The target is a methyltransferase FkbM domain-containing protein from Cytophagales.

Target sequence: MVLENLEFKILKKLRLLNLFNVSKKISYARHKINIPVVGGLGYPNLYLKPNWLYILVDELFVSDGQTFIDVGANIGQTLISVKTAGKQINYIGFEPAVSCCYYLKELIKVNNFQNCHIYNFALSNKLGQIFLERNNDADPTASIVEELRPQFFRLRDPIIAINLDVLELDASINCVKIDIEGAELEALRGMENLIRKNRPYIICEVLDSFSDEVFEFTQKRASEVCSFLKALDYSIIQLVQDETTERIISFHKIDTITLIQWNKKSLQLNDYIFFPSIKIEMMTDILTKLSK

Starting minibinder sequence: MSEKEKLKEKIKELLKEKFSNIPFSDEEIDLLADNYLFLSKNASKKVKAFVFVANIAQVAYLQGGSKEEIEELAQKVFEAIES

All structures and binding effects described here were predicted by computation, and none was measured.

The first trial made L31->V in the binder's second helix, where the leucine lay against target residues C101, Y102 and N120. The predicted effect on binding was unfavorable, so the starting design remained the reference, the best design so far. The variant could not be placed reliably on the target. Valine is shorter and branches close to the backbone, so it probably could not fill the leucine's space.

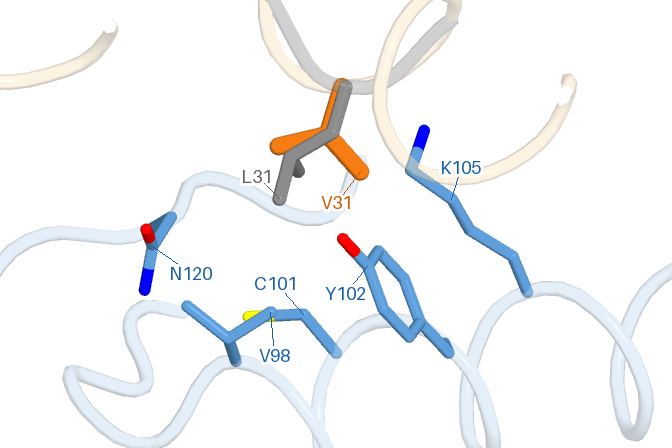
L31->V overlaid on the earlier pose near target V98, C101, Y102, K105 and N120, with the old side chain gray, the new one orange and target residues blue. Only one of the repeated predictions is pictured each time, with dashes for its possible hydrogen bonds; the text counts only contacts that most of the models share.

Trial 2 made K46->E in the third helix, at a lysine with no persistent target contact. Relative to the reference, predicted complex formation was essentially unaffected, and the substitution was not kept. The glutamate found no partner either, which presumably explains why reversing the charge mattered so little.

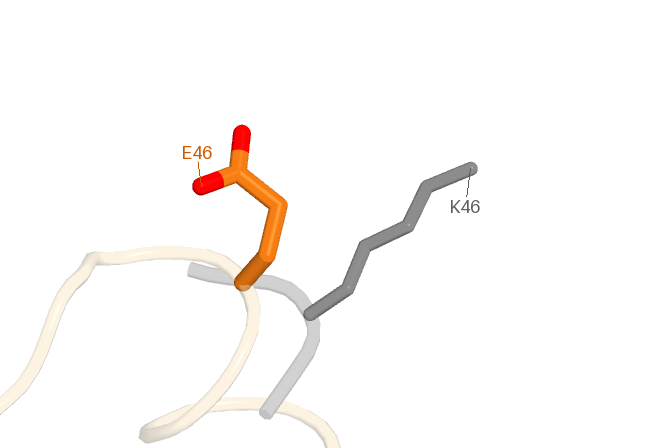
K46->E, with no target residue near enough to draw.

Trial 3 made F38->N in the second helix, replacing a ring that sat among target F94, Y119, F121, L167 and L169. Under this substitution, predicted binding was worse, and F38 stayed. No dependable binding mode emerged. A small polar amide is likely a poor stand-in for phenylalanine in such aromatic and aliphatic surroundings.

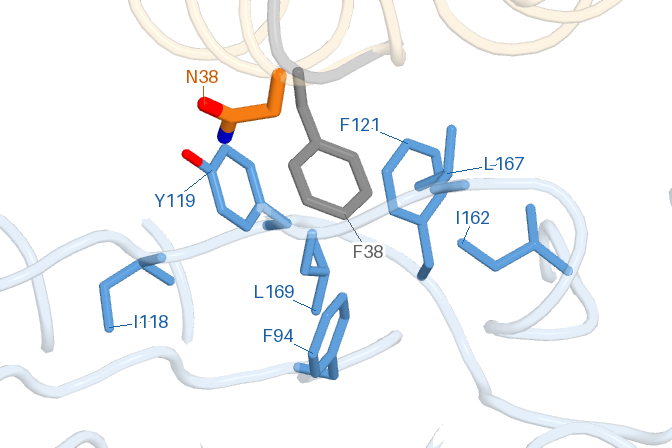
F38->N overlaid on the earlier pose, among target residues including F94, Y119, F121, L167 and L169.

Trial 4 made E28->D in the second helix, where the glutamate rested against target Y102. This improved predicted binding, and the variant became the reference. The aspartate formed a hydrogen bond to Y102, and binder L31 picked up a contact with target V98. Removing a methylene probably put the polar group at a better distance from the tyrosine.

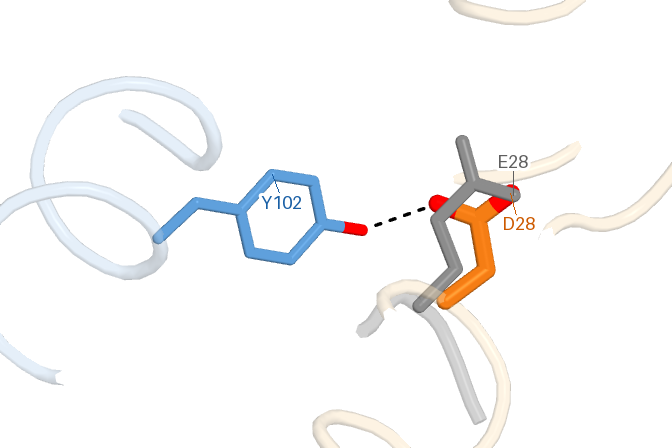
E28->D beside target Y102.

Trial 5 made F38->L, again replacing the ring in the target's hydrophobic patch between F94 and L169. Applied to the reference, it disfavored modelled binding and was dropped. Leucine still touched Y119, F121 and L167 but no longer reached F94 or L169. Binder N42 also lost its contact with target L169 and its main-chain hydrogen bond to E168. Being hydrophobic was apparently not enough here without the ring's reach.

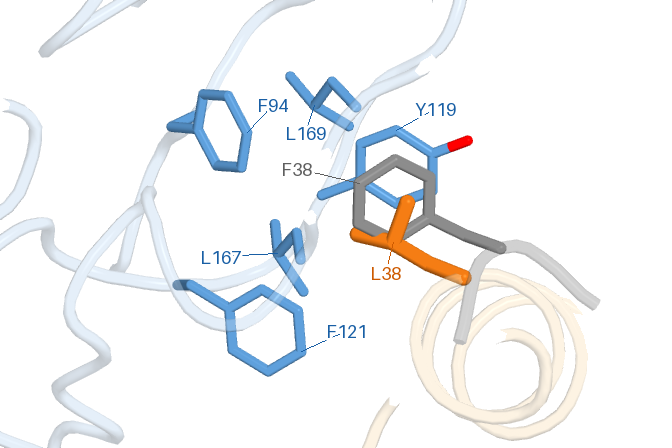
F38->L with target F94, Y119, F121, L167 and L169.

Trial 6 made N55->H in the third helix, where the asparagine touched target I160. Binding was expected to fall, and N55 was retained. Yet the histidine kept I160, added F121 and formed a hydrogen bond to the backbone of target N120. These contacts did not account for the result.

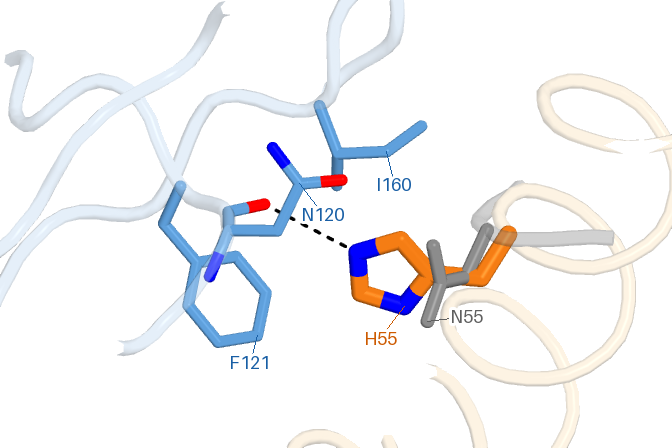
N55->H with target N120, F121 and I160.

Trial 7 made D28->N at the aspartate hydrogen-bonded to target Y102. The prediction for binding was neutral, so the reference kept D28. Asparagine also bonded to Y102, suggesting that a short polar side chain mattered more here than a negative charge.

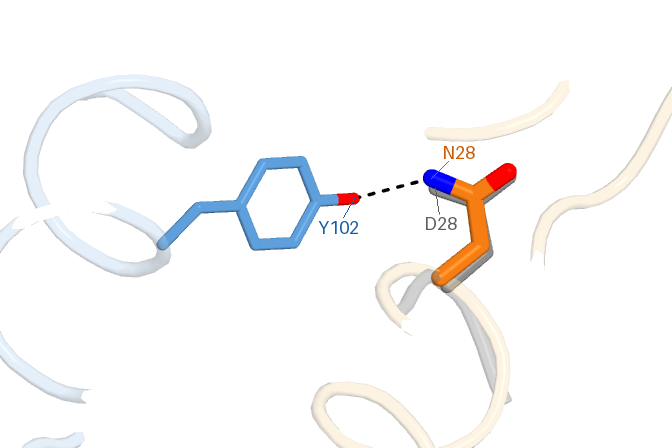
D28->N beside target Y102.

Trial 8 made N35->G in the second helix, removing a side chain that touched target F121 and formed a hydrogen bond to the backbone of target N120. Compared with the reference, it appeared to favor the modelled complex, and G35 was carried forward alongside D28. Glycine only grazed Y119 and F121. Binder L31 regained contact with target C101, while binder L39 lost contact with F121. Glycine usually costs a helix some stability, but removing the side chain may have let this one settle more comfortably against the target.

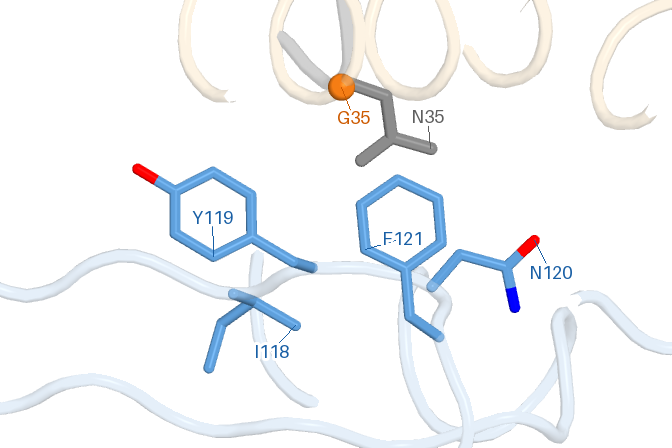
N35->G with target I118, Y119, N120 and F121.

Trial 9 made Q58->H in the third helix. The glutamine lay along target P158 and I160 and donated a hydrogen bond to the P158 backbone. With this substitution, predicted binding was much worse, and it was discarded. Histidine preserved both interactions with P158 but lost I160, while binder L39 recovered its contact with target F121. A rigid ring may follow this strand less well than a flexible glutamine, though the contact changes were modest for so large a drop.

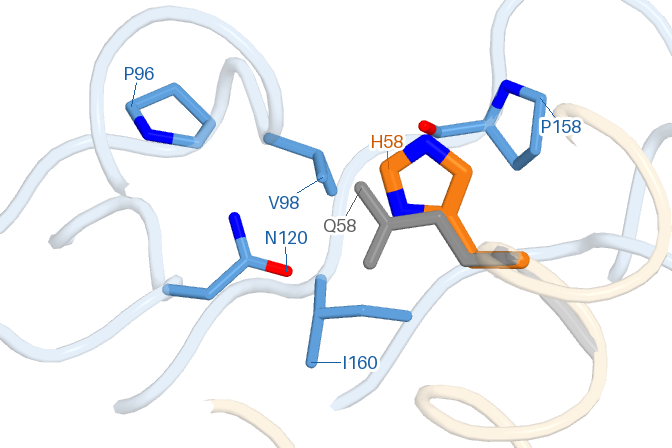
Q58->H, with the old binder overlaid on the new pose, near target P96, V98, N120, P158 and I160.

Trial 10 made F50->E in the third helix, where the ring leaned on target loop residues L127 and G128. Predicted binding improved greatly, and the variant, now carrying D28, G35 and E50, became the reference. Glutamate kept the L127 contact, gave up G128 and formed no salt bridge. The ring may have crowded the loop, or the site may suit a side chain that can face solvent, but the contacts alone did not explain the gain.

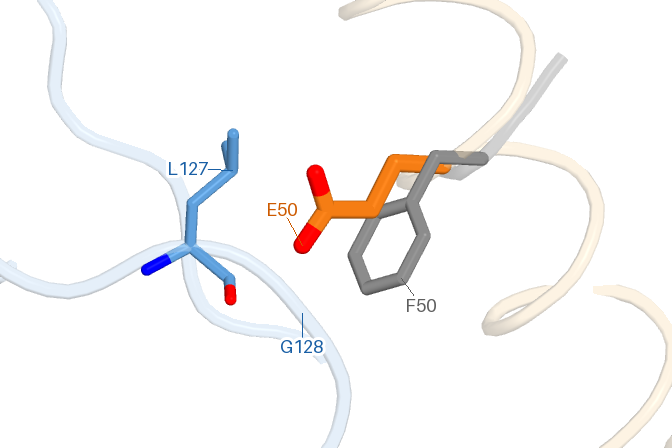
F50->E beside target L127 and G128.

Trial 11 made L31->G, at a leucine that by then touched target V98, C101, Y102 and N120. In the new reference, this strongly disfavored predicted binding and was rejected. As with valine, the binder's position on the target became uncertain. Glycine presumably left the space against the target helix empty, and may also have loosened a binder helix that already contained G35.

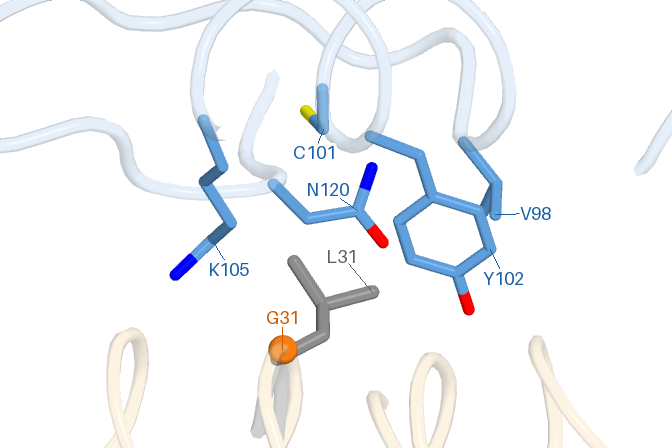
L31->G overlaid on the earlier pose near target V98, C101, Y102, K105 and N120.

Trial 12 made E27->R in the second helix, where the glutamate lay against target Y102. Binding was expected to hold at about the same level, and E27 stayed. Arginine touched the same tyrosine, so the contact probably depended on the aliphatic stretch the two side chains share, with little regard for charge.

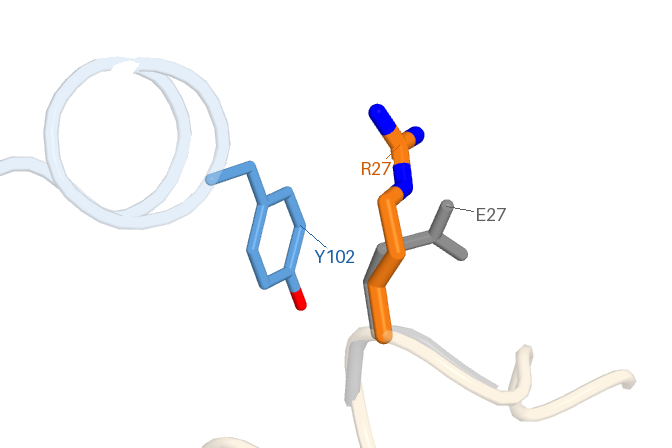
E27->R beside target Y102.

Trial 13 repeated F38->L, now with G35 and E50 present and the ring still touching target F94, Y119, F121, L167 and L169. The computed effect on binding was strongly unfavorable, and F38 was again retained. Leucine once more missed F94 and L169, and binder N42 lost its hold on target E168 and L169. Binder E50 also slipped off target L127, while binder D34 gained a contact with target Y119. The same losses in both backgrounds suggested that the ring helped seat its neighbors as well as filling its own site.

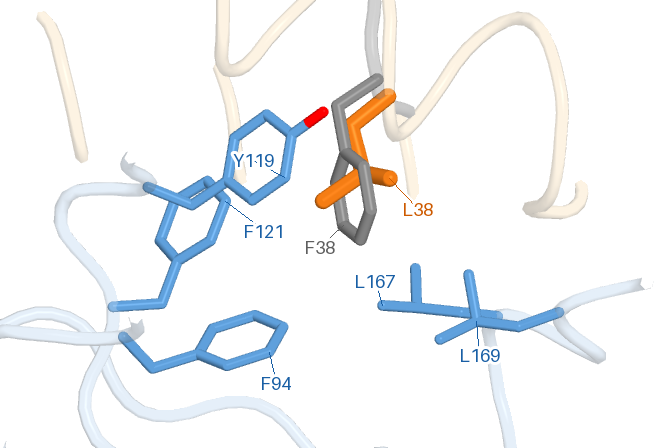
F38->L with target F94, Y119, F121, L167 and L169.

Trial 14 made K8->M in the first helix, at a lysine that did not stably engage the target. Against the reference, modelled complex formation seemed little changed, and the substitution was not adopted. Methionine likewise stayed out of the interface. Binder V47 lost its contact with target V166, apparently at little cost.

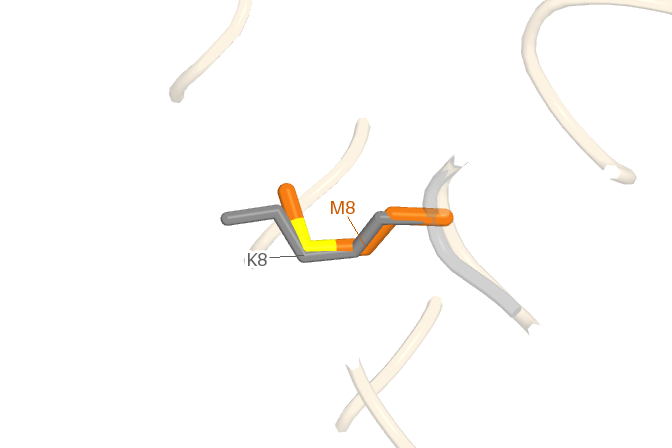
K8->M, with no target residue near enough to draw.

Trial 15 made N42->Q in the second helix. The asparagine touched target L167 and L169, and its main chain was hydrogen-bonded to that of target E168. Under this substitution, predicted binding was far worse, so N42 stayed. Glutamine preserved all these interactions and even added a hydrogen bond to the L169 backbone. The extra methylene may have been awkward to accommodate against this loop, but nothing in the contacts showed why.

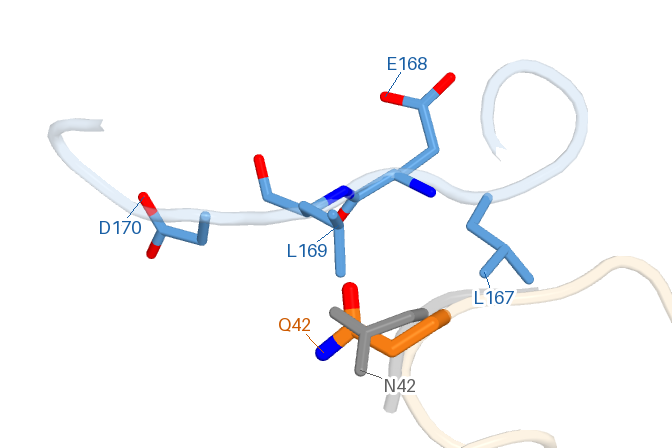
N42->Q with target L167, E168, L169 and D170.

Trial 16 made L31->H, replacing the leucine nestled among target V98, C101, Y102 and N120. This severely impaired predicted binding, and the reference was unchanged. Histidine kept Y102 and N120 and formed a hydrogen bond to target K105, but lost V98 and C101. The salt bridge from binder D30 to K105 and the hydrogen bond from binder N55 to N120 also disappeared, although binder Q58 gained a contact with V98. Together with the valine and glycine results, this pointed to a site needing both leucine's length and its nonpolar tip.

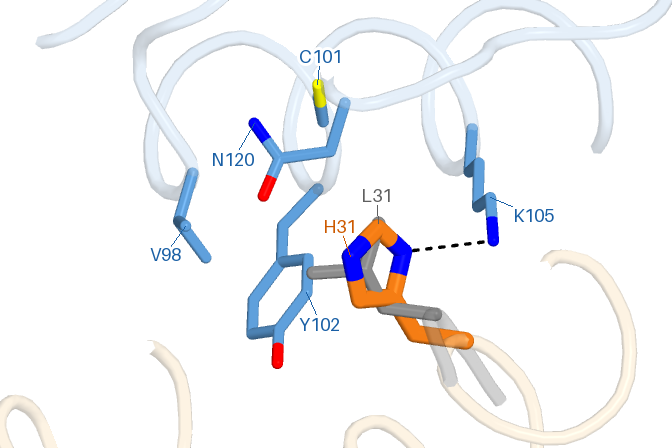
L31->H with target V98, C101, Y102, K105 and N120.

The best design overall was the one from trial 10, carrying E28->D, N35->G and F50->E. It was predicted to bind far better than the starting design, with a confidently modelled interface.

Final sequence: MSEKEKLKEKIKELLKEKFSNIPFSDEDIDLLADGYLFLSKNASKKVKAEVFVANIAQVAYLQGGSKEEIEELAQKVFEAIES

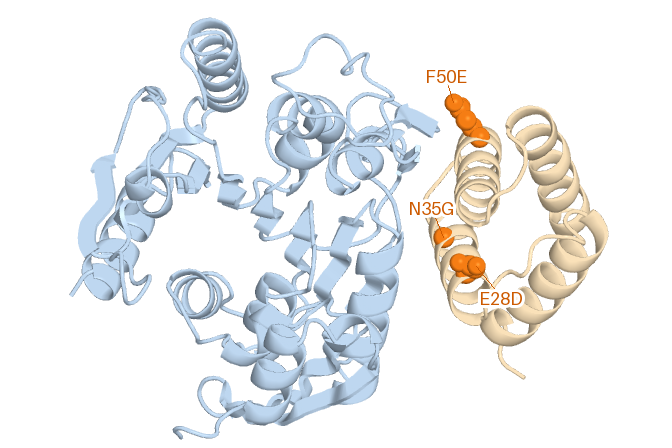
The whole final complex, with the target pale blue, the binder pale orange and the side chains that differ from the start shown as orange spheres.

For this target, the predictions favored two hydrophobic anchors on the binder's second helix: leucine at 31 against target V98, C101 and Y102, and phenylalanine at 38 among target F94, Y119, F121, L167 and L169. Every smaller or more polar replacement tried at either position was disfavored. Around these anchors, the predictions favored a short hydrogen-bonding side chain at 28 for target Y102, glycine over asparagine at 35, and glutamate over phenylalanine at 50 beside target L127. Binder D30 and D34 formed salt bridges with target K105, and V47, V51, Y61 and L62 added nonpolar contacts from the third helix, though none of these was varied.

The predictions also favored keeping asparagine at 42 and 55 and glutamine at 58. Lengthening 42 to glutamine or putting histidine at 55 or 58 looked best avoided, even where a new hydrogen bond appeared. The charge changes tried at binder positions 8, 27 and 46 made little predicted difference.